Substitutions in a nanobody against a carrier domain-containing protein

The target is a carrier domain-containing protein from a Deltaproteobacteria bacterium.

Target sequence: MPKDHVQQVVLKHLHRLIPETAAAPVRLDAPLNELGVDSLDLLDVTSHAMMELGVKLPRSEVSGIKRLQDIIDALDRAQNNPETSAQ

Starting nanobody, numbered sequentially along its chain: QVQLVESGGGLVQAGGSLRLSCAASGFISGINIVRWYRQAPGKEREWVAAIYIRGSIRYYADSVKGRFTISRDNAKNTVYLQMNSLKPEDTAVYYCNVRVYSPEDGKYDYWGQGTQVTVSA

Folding the sequences together gives this model.
Amino acid sequence: MPKDHVQQVVLKHLHRLIPETAAAPVRLDAPLNELGVDSLDLLDVTSHAMMELGVKLPRSEVSGIKRLQDIIDALDRAQNNPETSAQ
Amino acid sequence: QVQLVESGGGLVQAGGSLRLSCAASGFISGINIVRWYRQAPGKEREWVAAIYIRGSIRYYADSVKGRFTISRDNAKNTVYLQMNSLKPEDTAVYYCNVRVYSPEDGKYDYWGQGTQVTVSA
């Protein structure tokens, strides 16, 4: 289940960094700033998820992310396209 | 720099109550969230409760919901954790935490020294 697994990994790192997000369902389509996720939190979550999944994303893709779903979608694409993720 | 000092820990019988305090000093203008964590011997540190200063929004871990209340004294830079109906499983060192963001310096977590809570059966 590649995309469900990607989501689980992303949410795990989000809950580690901002533990109150585990106290209620997290809307994947909510803007990250409404979830209390700043740019440094985004880099932390994304970097840990990349390491755990064995996936690489260019930092330019990470910096443009606005929603939790965008992180999940980007990591899923990179996981399913290894030659792209290796760049 | 932010300094945090926890107080109010001690020994209490099961079913009893304690009130912990977290006093903040130093550069406190950037604090908008205060969290309580606890660590029992041989266990990983676990989150207990959070308060967002703006709006006074409060969150609790499932294990303490209905028993613990996080609050803030508006006149002081102090956050409290009221712990009621204490259980032996609540025995731990309790830490308060703040996270301060600065565009120049990045993000820093500040922790207090901890205060021991021991709940006897």

All structures and binding changes here are computed predictions, not laboratory measurements.

Is a nanobody with leucine in place of Arg35 in CDR1 and serine in place of Gly106 in CDR3 likely to gain or lose affinity? The starting design has no reliable docked position, so neither old residue has known partners. This candidate is predicted to lose affinity. It does not dock convincingly either, which leaves the loss unexplained.

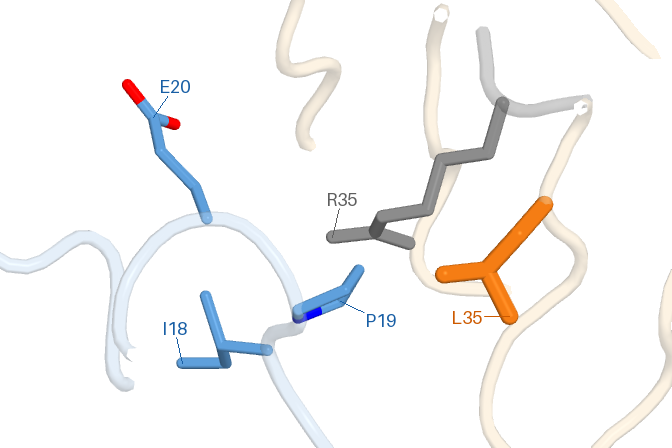
Leucine in place of Arg35, with the old side chain gray, the new one orange, and target residues Ile18, Pro19 and Glu20 blue. Only one of the repeated predictions is pictured each time, with dashes for its possible hydrogen bonds; only those that persist from model to model count as bonds in the text.

If CDR2 carried leucine in place of Ala50 and glycine in place of Tyr59, whose contacts are also unknown, would binding suffer? Yes, predicted binding suffers. The placement remains too uncertain to tell whether added bulk or the missing ring is responsible.

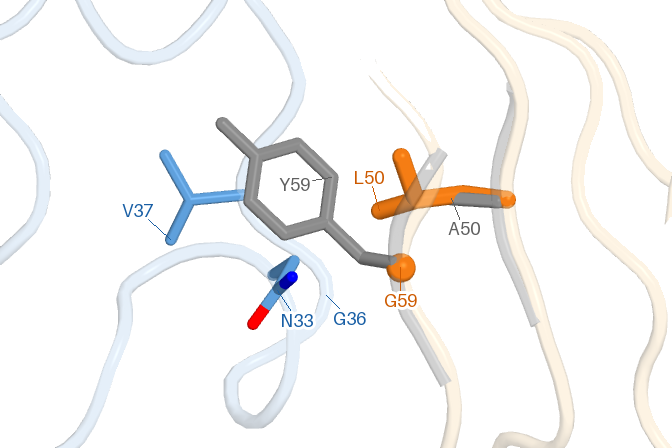
Leucine in place of Ala50 and glycine in place of Tyr59, with target Asn33, Gly36 and Val37, the old binder laid onto the new pose.

Suppose lysine stands in place of Arg99, a CDR3 residue with no defined partner. Would the nanobody become a poorer binder? No, it is predicted to be about as good as before. The positive charge is preserved, no clear pose emerges, and the starting design stays the current lead.

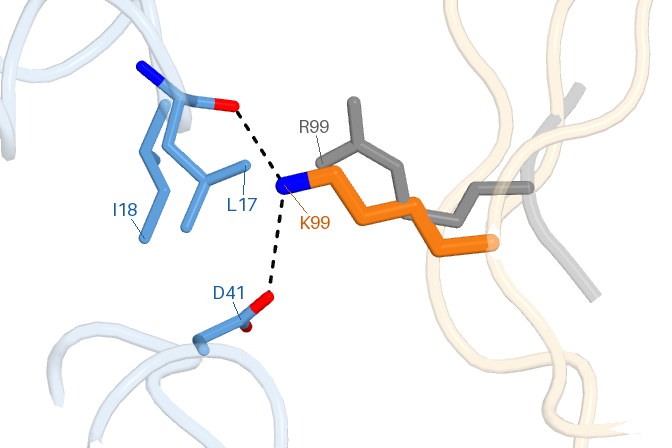
Lysine in place of Arg99, with target Leu17, Ile18 and Asp41.

Would tyrosine in place of Arg35, whose contacts are unresolved, count as affinity maturation? No, it erodes predicted affinity. Both candidates that remove this arginine fare worse, hinting that its charge is useful, though there is no trustworthy pose to confirm it.

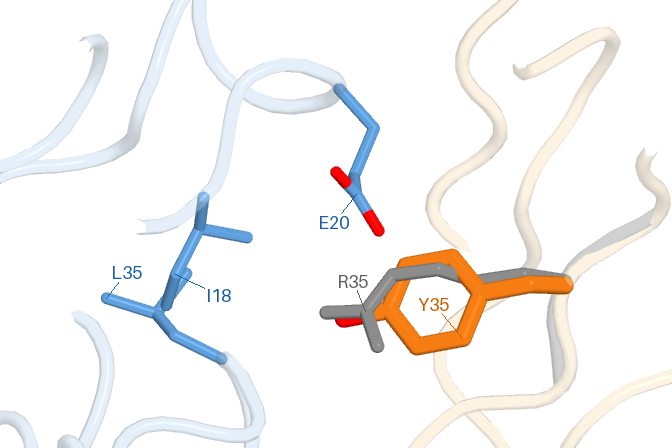
Tyrosine in place of Arg35, with target Ile18, Glu20 and Leu35, the old binder laid onto the new pose.

Would threonine in place of Arg58 in CDR2 and arginine in place of Tyr101 in CDR3 strengthen the grip? Neither old residue has an established contact. Yes, modelled binding strengthens, and this candidate becomes the current lead. A definite pose appears, with binder Arg101 forming a salt bridge to target Asp38 and resting against target Leu40, while binder Thr58 makes no lasting contact. A positive side chain suits that acidic spot, but either substitution could account for the gain.

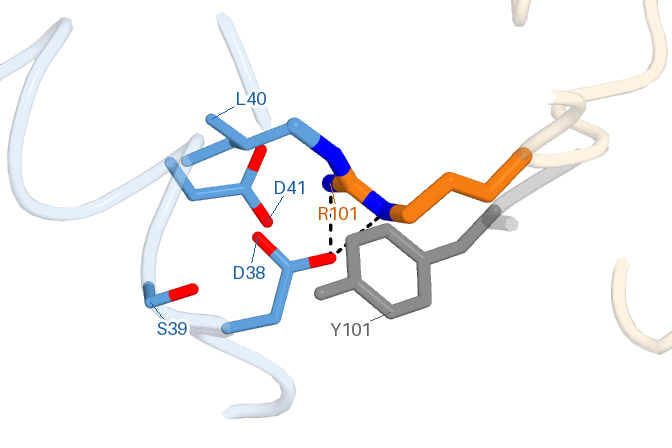
Arginine in place of Tyr101, with target Asp38, Ser39, Leu40 and Asp41.

Does binding survive serine in place of Arg101, the residue that meets target Asp38 and Leu40? Yes, it is predicted to stay about intact, and the current lead keeps its arginine. The short serine only grazes those target residues, so the salt bridge seems dispensable here. The preceding gain may owe more to losing the tyrosine or to the change at binder position 58.

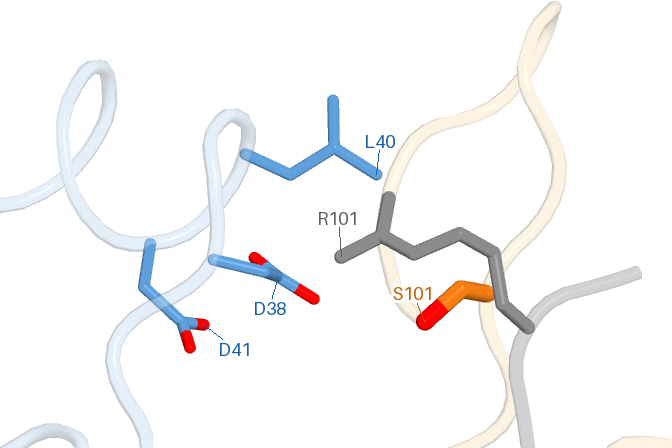
Serine in place of Arg101, with target Asp38, Leu40 and Asp41.

Is affinity likely to rise or fall with tryptophan in place of Tyr52 and methionine in place of Arg101? The CDR2 tyrosine lies against target Glu20 and hydrogen-bonds to it, while the arginine meets target Asp38 and Leu40. Affinity is predicted to fall, and the pose becomes uncertain. Since position 101 tolerates serine, the bulky tryptophan is the likelier cause, although it is not tested alone.

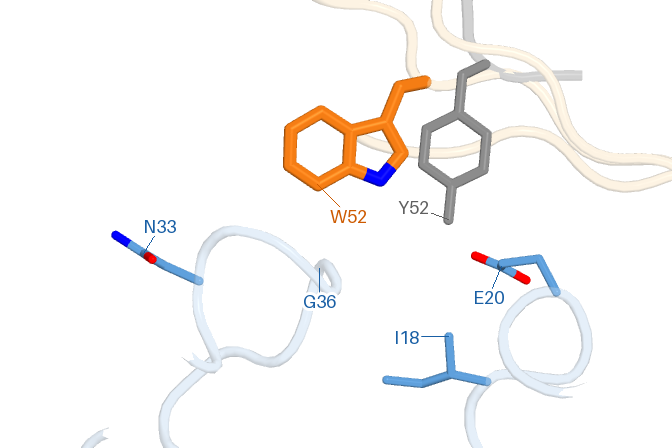
Tryptophan in place of Tyr52, with target Ile18, Glu20, Asn33 and Gly36.

If the current lead had lysine in place of Arg99, which now hydrogen-bonds to the backbone of target Leu17, would binding suffer? No, predicted binding improves, and the lysine is carried forward. The nanobody shifts, and its Lys99 forms salt bridges with target Asp38 and Asp41 and a hydrogen bond to the backbone of target Gly36. Binder Tyr52 gains packing and a backbone hydrogen bond with target Leu35, and binder Tyr59 reaches target Ala24, while binder Arg101 gives up its salt bridge. The benefit may come from this broader reseating. The same substitution is neutral in the starting design, so its surroundings matter.

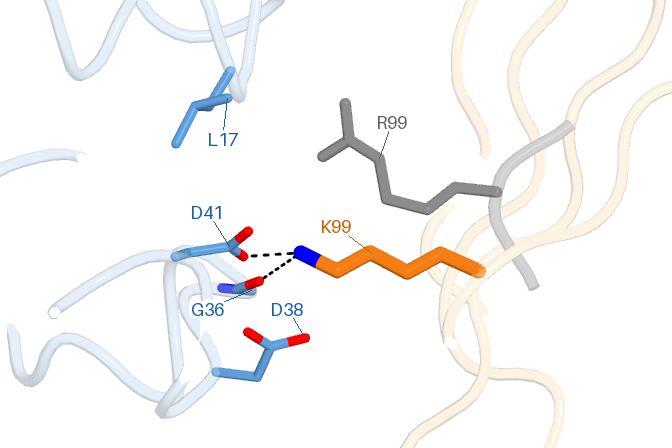
Lysine in place of Arg99, with target Leu17, Gly36, Asp38 and Asp41.

Suppose valine stands in place of Lys107, a CDR3 residue with no persistent target contact. Would this make a poorer binder? Yes, a poorer one is predicted. The valine settles against target Leu40 and binder Arg101 regains target Asp38, but the pose moves. Binder Lys99 loses its bridge to that aspartate, and binder Tyr52 and Tyr59 lose their packing with target Leu35 and Ala24, respectively. The new hydrophobic contact apparently fails to repay those losses.

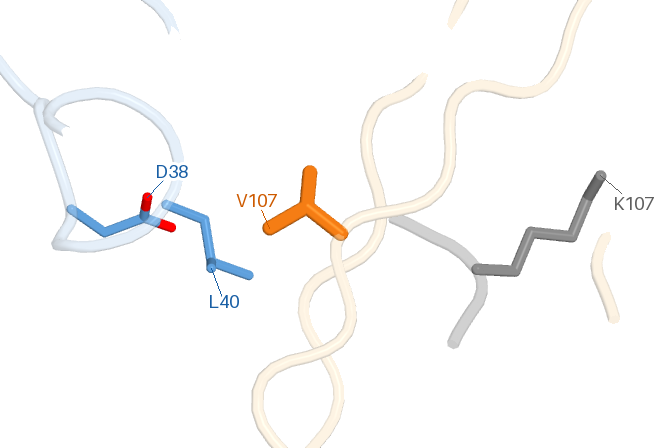
Valine in place of Lys107, with target Asp38 and Leu40, the old binder laid onto the new pose.

Would lysine in place of Asn32 in CDR1, together with valine in place of Lys107, mature affinity? Neither old residue touches the target consistently. No, computed affinity erodes, and the candidate has no dependable pose. The valine is already unfavorable alone, so little can be concluded about the new lysine except that it brings no rescue.

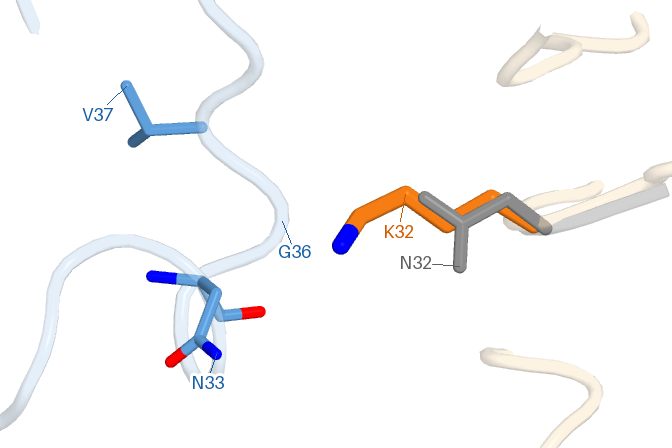
Lysine in place of Asn32, with target Asn33, Gly36 and Val37, the variant laid onto the earlier pose.

Would arginine in place of Tyr59, which lies against target Glu20 and Ala24, tighten the grip? No, the predicted grip weakens greatly, and the docking becomes unreliable. A nearby glutamate might seem to invite a positive charge, but this patch probably needs the broad, flat surface of the ring.

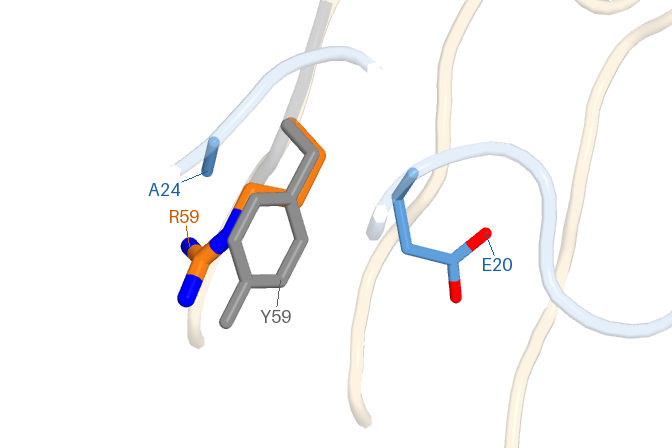
Arginine in place of Tyr59, with target Glu20 and Ala24, the variant laid onto the earlier pose.

Does binding survive glycine in place of Asp105, a CDR3 residue without a regular target partner? Yes, modelled binding is roughly unchanged, and the substitution is not kept. The glycine only brushes target Leu40. In a shifted pose, binder Lys107 meets that leucine and forms salt bridges with target Asp38 and Asp41, while binder Tyr52 and Tyr59 let go of target Leu35 and Ala24. Gains in CDR3 seem to cancel losses in CDR2.

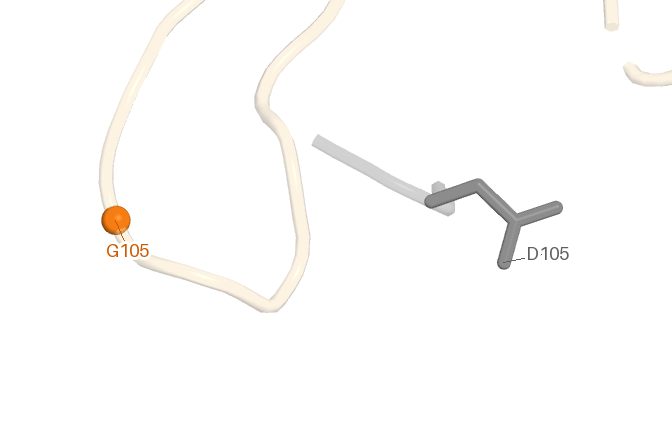
Glycine in place of Asp105, the old binder laid onto the new pose, with no target residue near enough to draw.

Is a candidate with alanine in place of Val100 and glycine in place of Asp105 likely to gain or lose affinity? Neither CDR3 residue holds a stable contact with the target. A loss is predicted, with no clear pose. Because the glycine alone is neutral, suspicion falls on the alanine or the combination, perhaps because the valine helps the loop keep its shape.

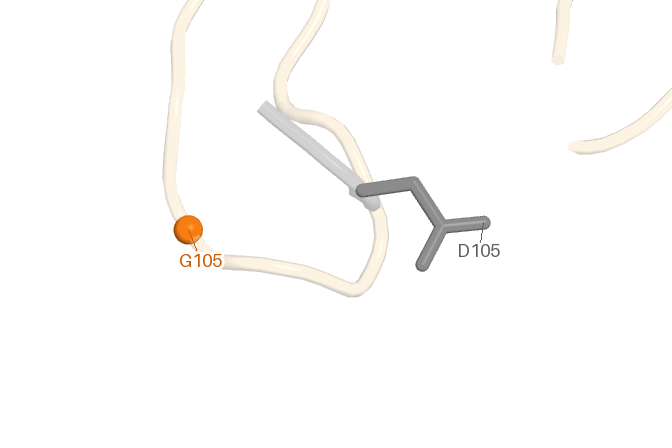
Glycine in place of Asp105, the variant laid onto the earlier pose, with no target residue near enough to draw.

With threonine in place of Tyr52 and arginine in place of Lys99, would binding suffer? The tyrosine packs and hydrogen-bonds with target Glu20 and Leu35, and the lysine engages target Gly36, Asp38 and Asp41. No, predicted binding improves greatly, making this the current lead. Binder Thr52 hydrogen-bonds to the backbone of target Glu34 and nestles against that residue and Leu35, whereas binder Arg99 hardly reaches target Leu17.

The nanobody also moves. Its Asn32, Ile33 and Arg35 now lie against target Gly36, Ile18 and Glu20, respectively. Its Arg35 and Trp47 leave target Pro19, and its Tyr108 leaves target Leu40. The smaller threonine plausibly lets CDR1 settle closer, though this candidate alone cannot separate the two substitutions.

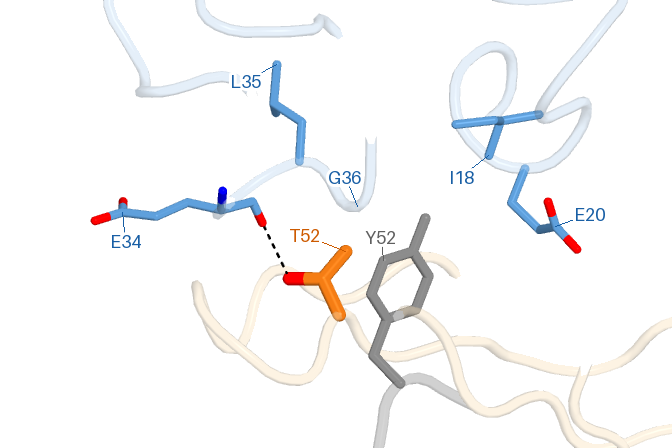
Threonine in place of Tyr52, with target Ile18, Glu20, Glu34, Leu35 and Gly36.

Suppose valine stands in place of Ile33, which touches target Ile18 and Gly36, and proline in place of Ile57, which touches target Glu34 and Leu35. Would the nanobody bind more poorly? Yes, far more poorly, by prediction. The valine only skims target Glu20, and the proline has no steady partner. The nanobody slides back toward target Pro19 and Leu17, losing the hydrogen bond from its Thr52 and the new CDR1 packing. Either isoleucine, or both, may be needed to hold the pose.

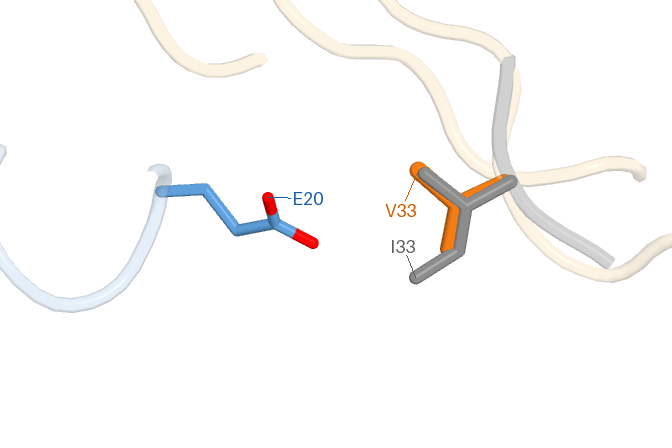
Valine in place of Ile33, with target Glu20, the old binder laid onto the new pose.

Would lysine in place of Arg99, which now just grazes target Leu17, be an affinity-maturing change? Yes, predicted affinity rises, and this candidate becomes the current lead. The lysine makes no sustained target contact, so contacts do not explain the gain. This design differs from the earlier Lys99 lead only by its Thr52, which isolates the threonine as a large predicted benefit.

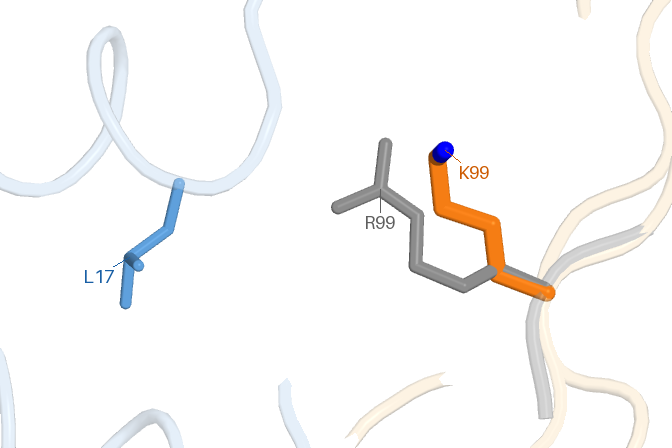
Lysine in place of Arg99, with target Leu17.

Would glutamate in place of Arg54 and arginine in place of Lys107 strengthen the grip? The old CDR2 arginine rests on target Asn33, and the lysine now forms a salt bridge with target Asp41. No, the modelled grip is much weaker, and no reliable pose remains. A negative charge near target Glu34 could be repelled, but the larger side chain at binder position 107 may also contribute.

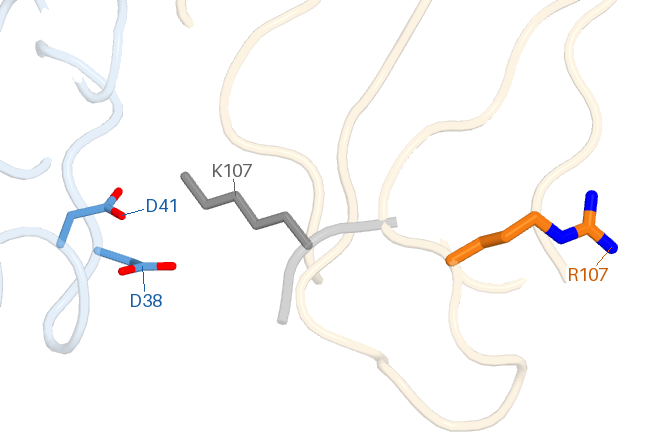
Arginine in place of Lys107, with target Asp38 and Asp41, the variant laid onto the earlier pose.

Does binding survive asparagine in place of Tyr59, which spans target Glu20, Thr21 and Ala24? No, predicted binding drops steeply, and the nanobody can no longer be placed with confidence. A small polar side chain probably cannot cover this surface. Every candidate that replaces this tyrosine fares worse, consistent with a need for its ring.

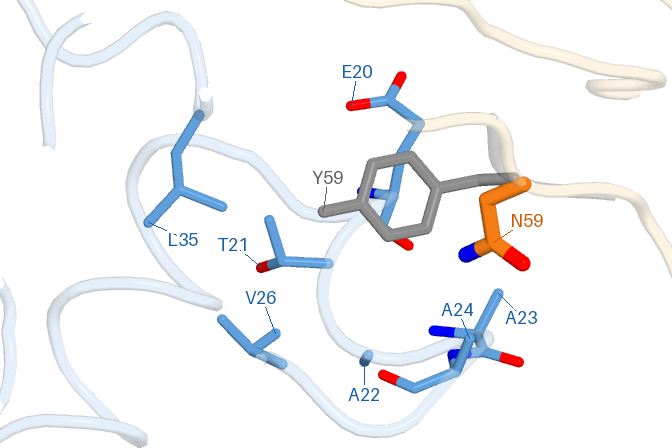
Asparagine in place of Tyr59, with target residues including Glu20, Thr21 and Ala24, the variant laid onto the earlier pose.

Is threonine in place of Ile57, the CDR2 residue lying against target Glu34 and Leu35, likely to raise or lower affinity? It is predicted to lower it sharply. The threonine hydrogen-bonds to the backbone of target Glu34, but the isoleucine's packing is gone, and binder Tyr59 loses target Ala24. Hydrophobic bulk appears to be worth more here than an added hydrogen bond.

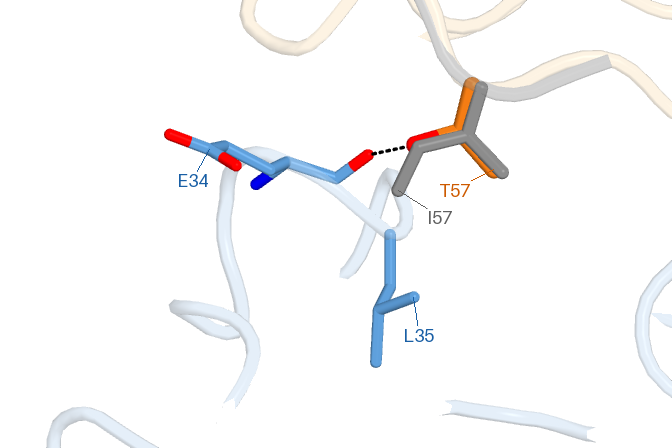
Threonine in place of Ile57, with target Glu34 and Leu35.

The best design overall has threonine in place of both Tyr52 and Arg58, lysine in place of Arg99, and arginine in place of Tyr101. It is predicted to bind far better than the starting nanobody, with a confidently modelled interface.

Final sequence: QVQLVESGGGLVQAGGSLRLSCAASGFISGINIVRWYRQAPGKEREWVAAITIRGSITYYADSVKGRFTISRDNAKNTVYLQMNSLKPEDTAVYYCNVKVRSPEDGKYDYWGQGTQVTVSA

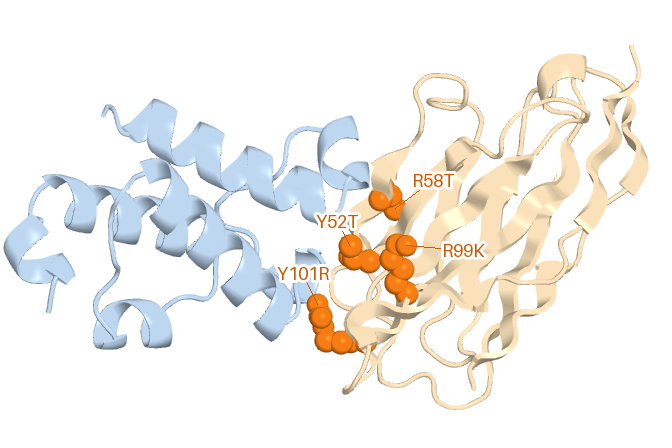
The final complex, with the target pale blue, the binder pale orange, and side chains that differ from the start as orange spheres.

The predictions favor a binder whose CDR2 fits closely against the target. That means a small threonine at position 52 to reach the backbone of target Glu34, a hydrophobic isoleucine at 57 against target Glu34 and Leu35, and an aromatic tyrosine at 59 across target Glu20, Thr21 and Ala24. Around this core, binder Arg35 forms a salt bridge with target Glu20, which binder Trp47 and Ala50 also flank. Binder Asn32 and Ile33 cover target Gly36, the isoleucine also reaches target Ile18, and binder Arg54 rests on target Asn33.

In CDR3, the favored design offers positive side chains to the target's acidic patch, with Arg101 bridging target Asp38 and Asp41 and Lys107 bridging target Asp41, although serine at 101 is tolerated in an earlier lead. Lysine is preferred at binder position 99 even without a steady contact. The predictions argue against a large aromatic residue at binder position 52, a polar replacement at 57, removal of the ring at 59, and loss of the positive side chains at 35 and 107. They also give no reward for new CDR3 contacts that come at the expense of CDR2 packing.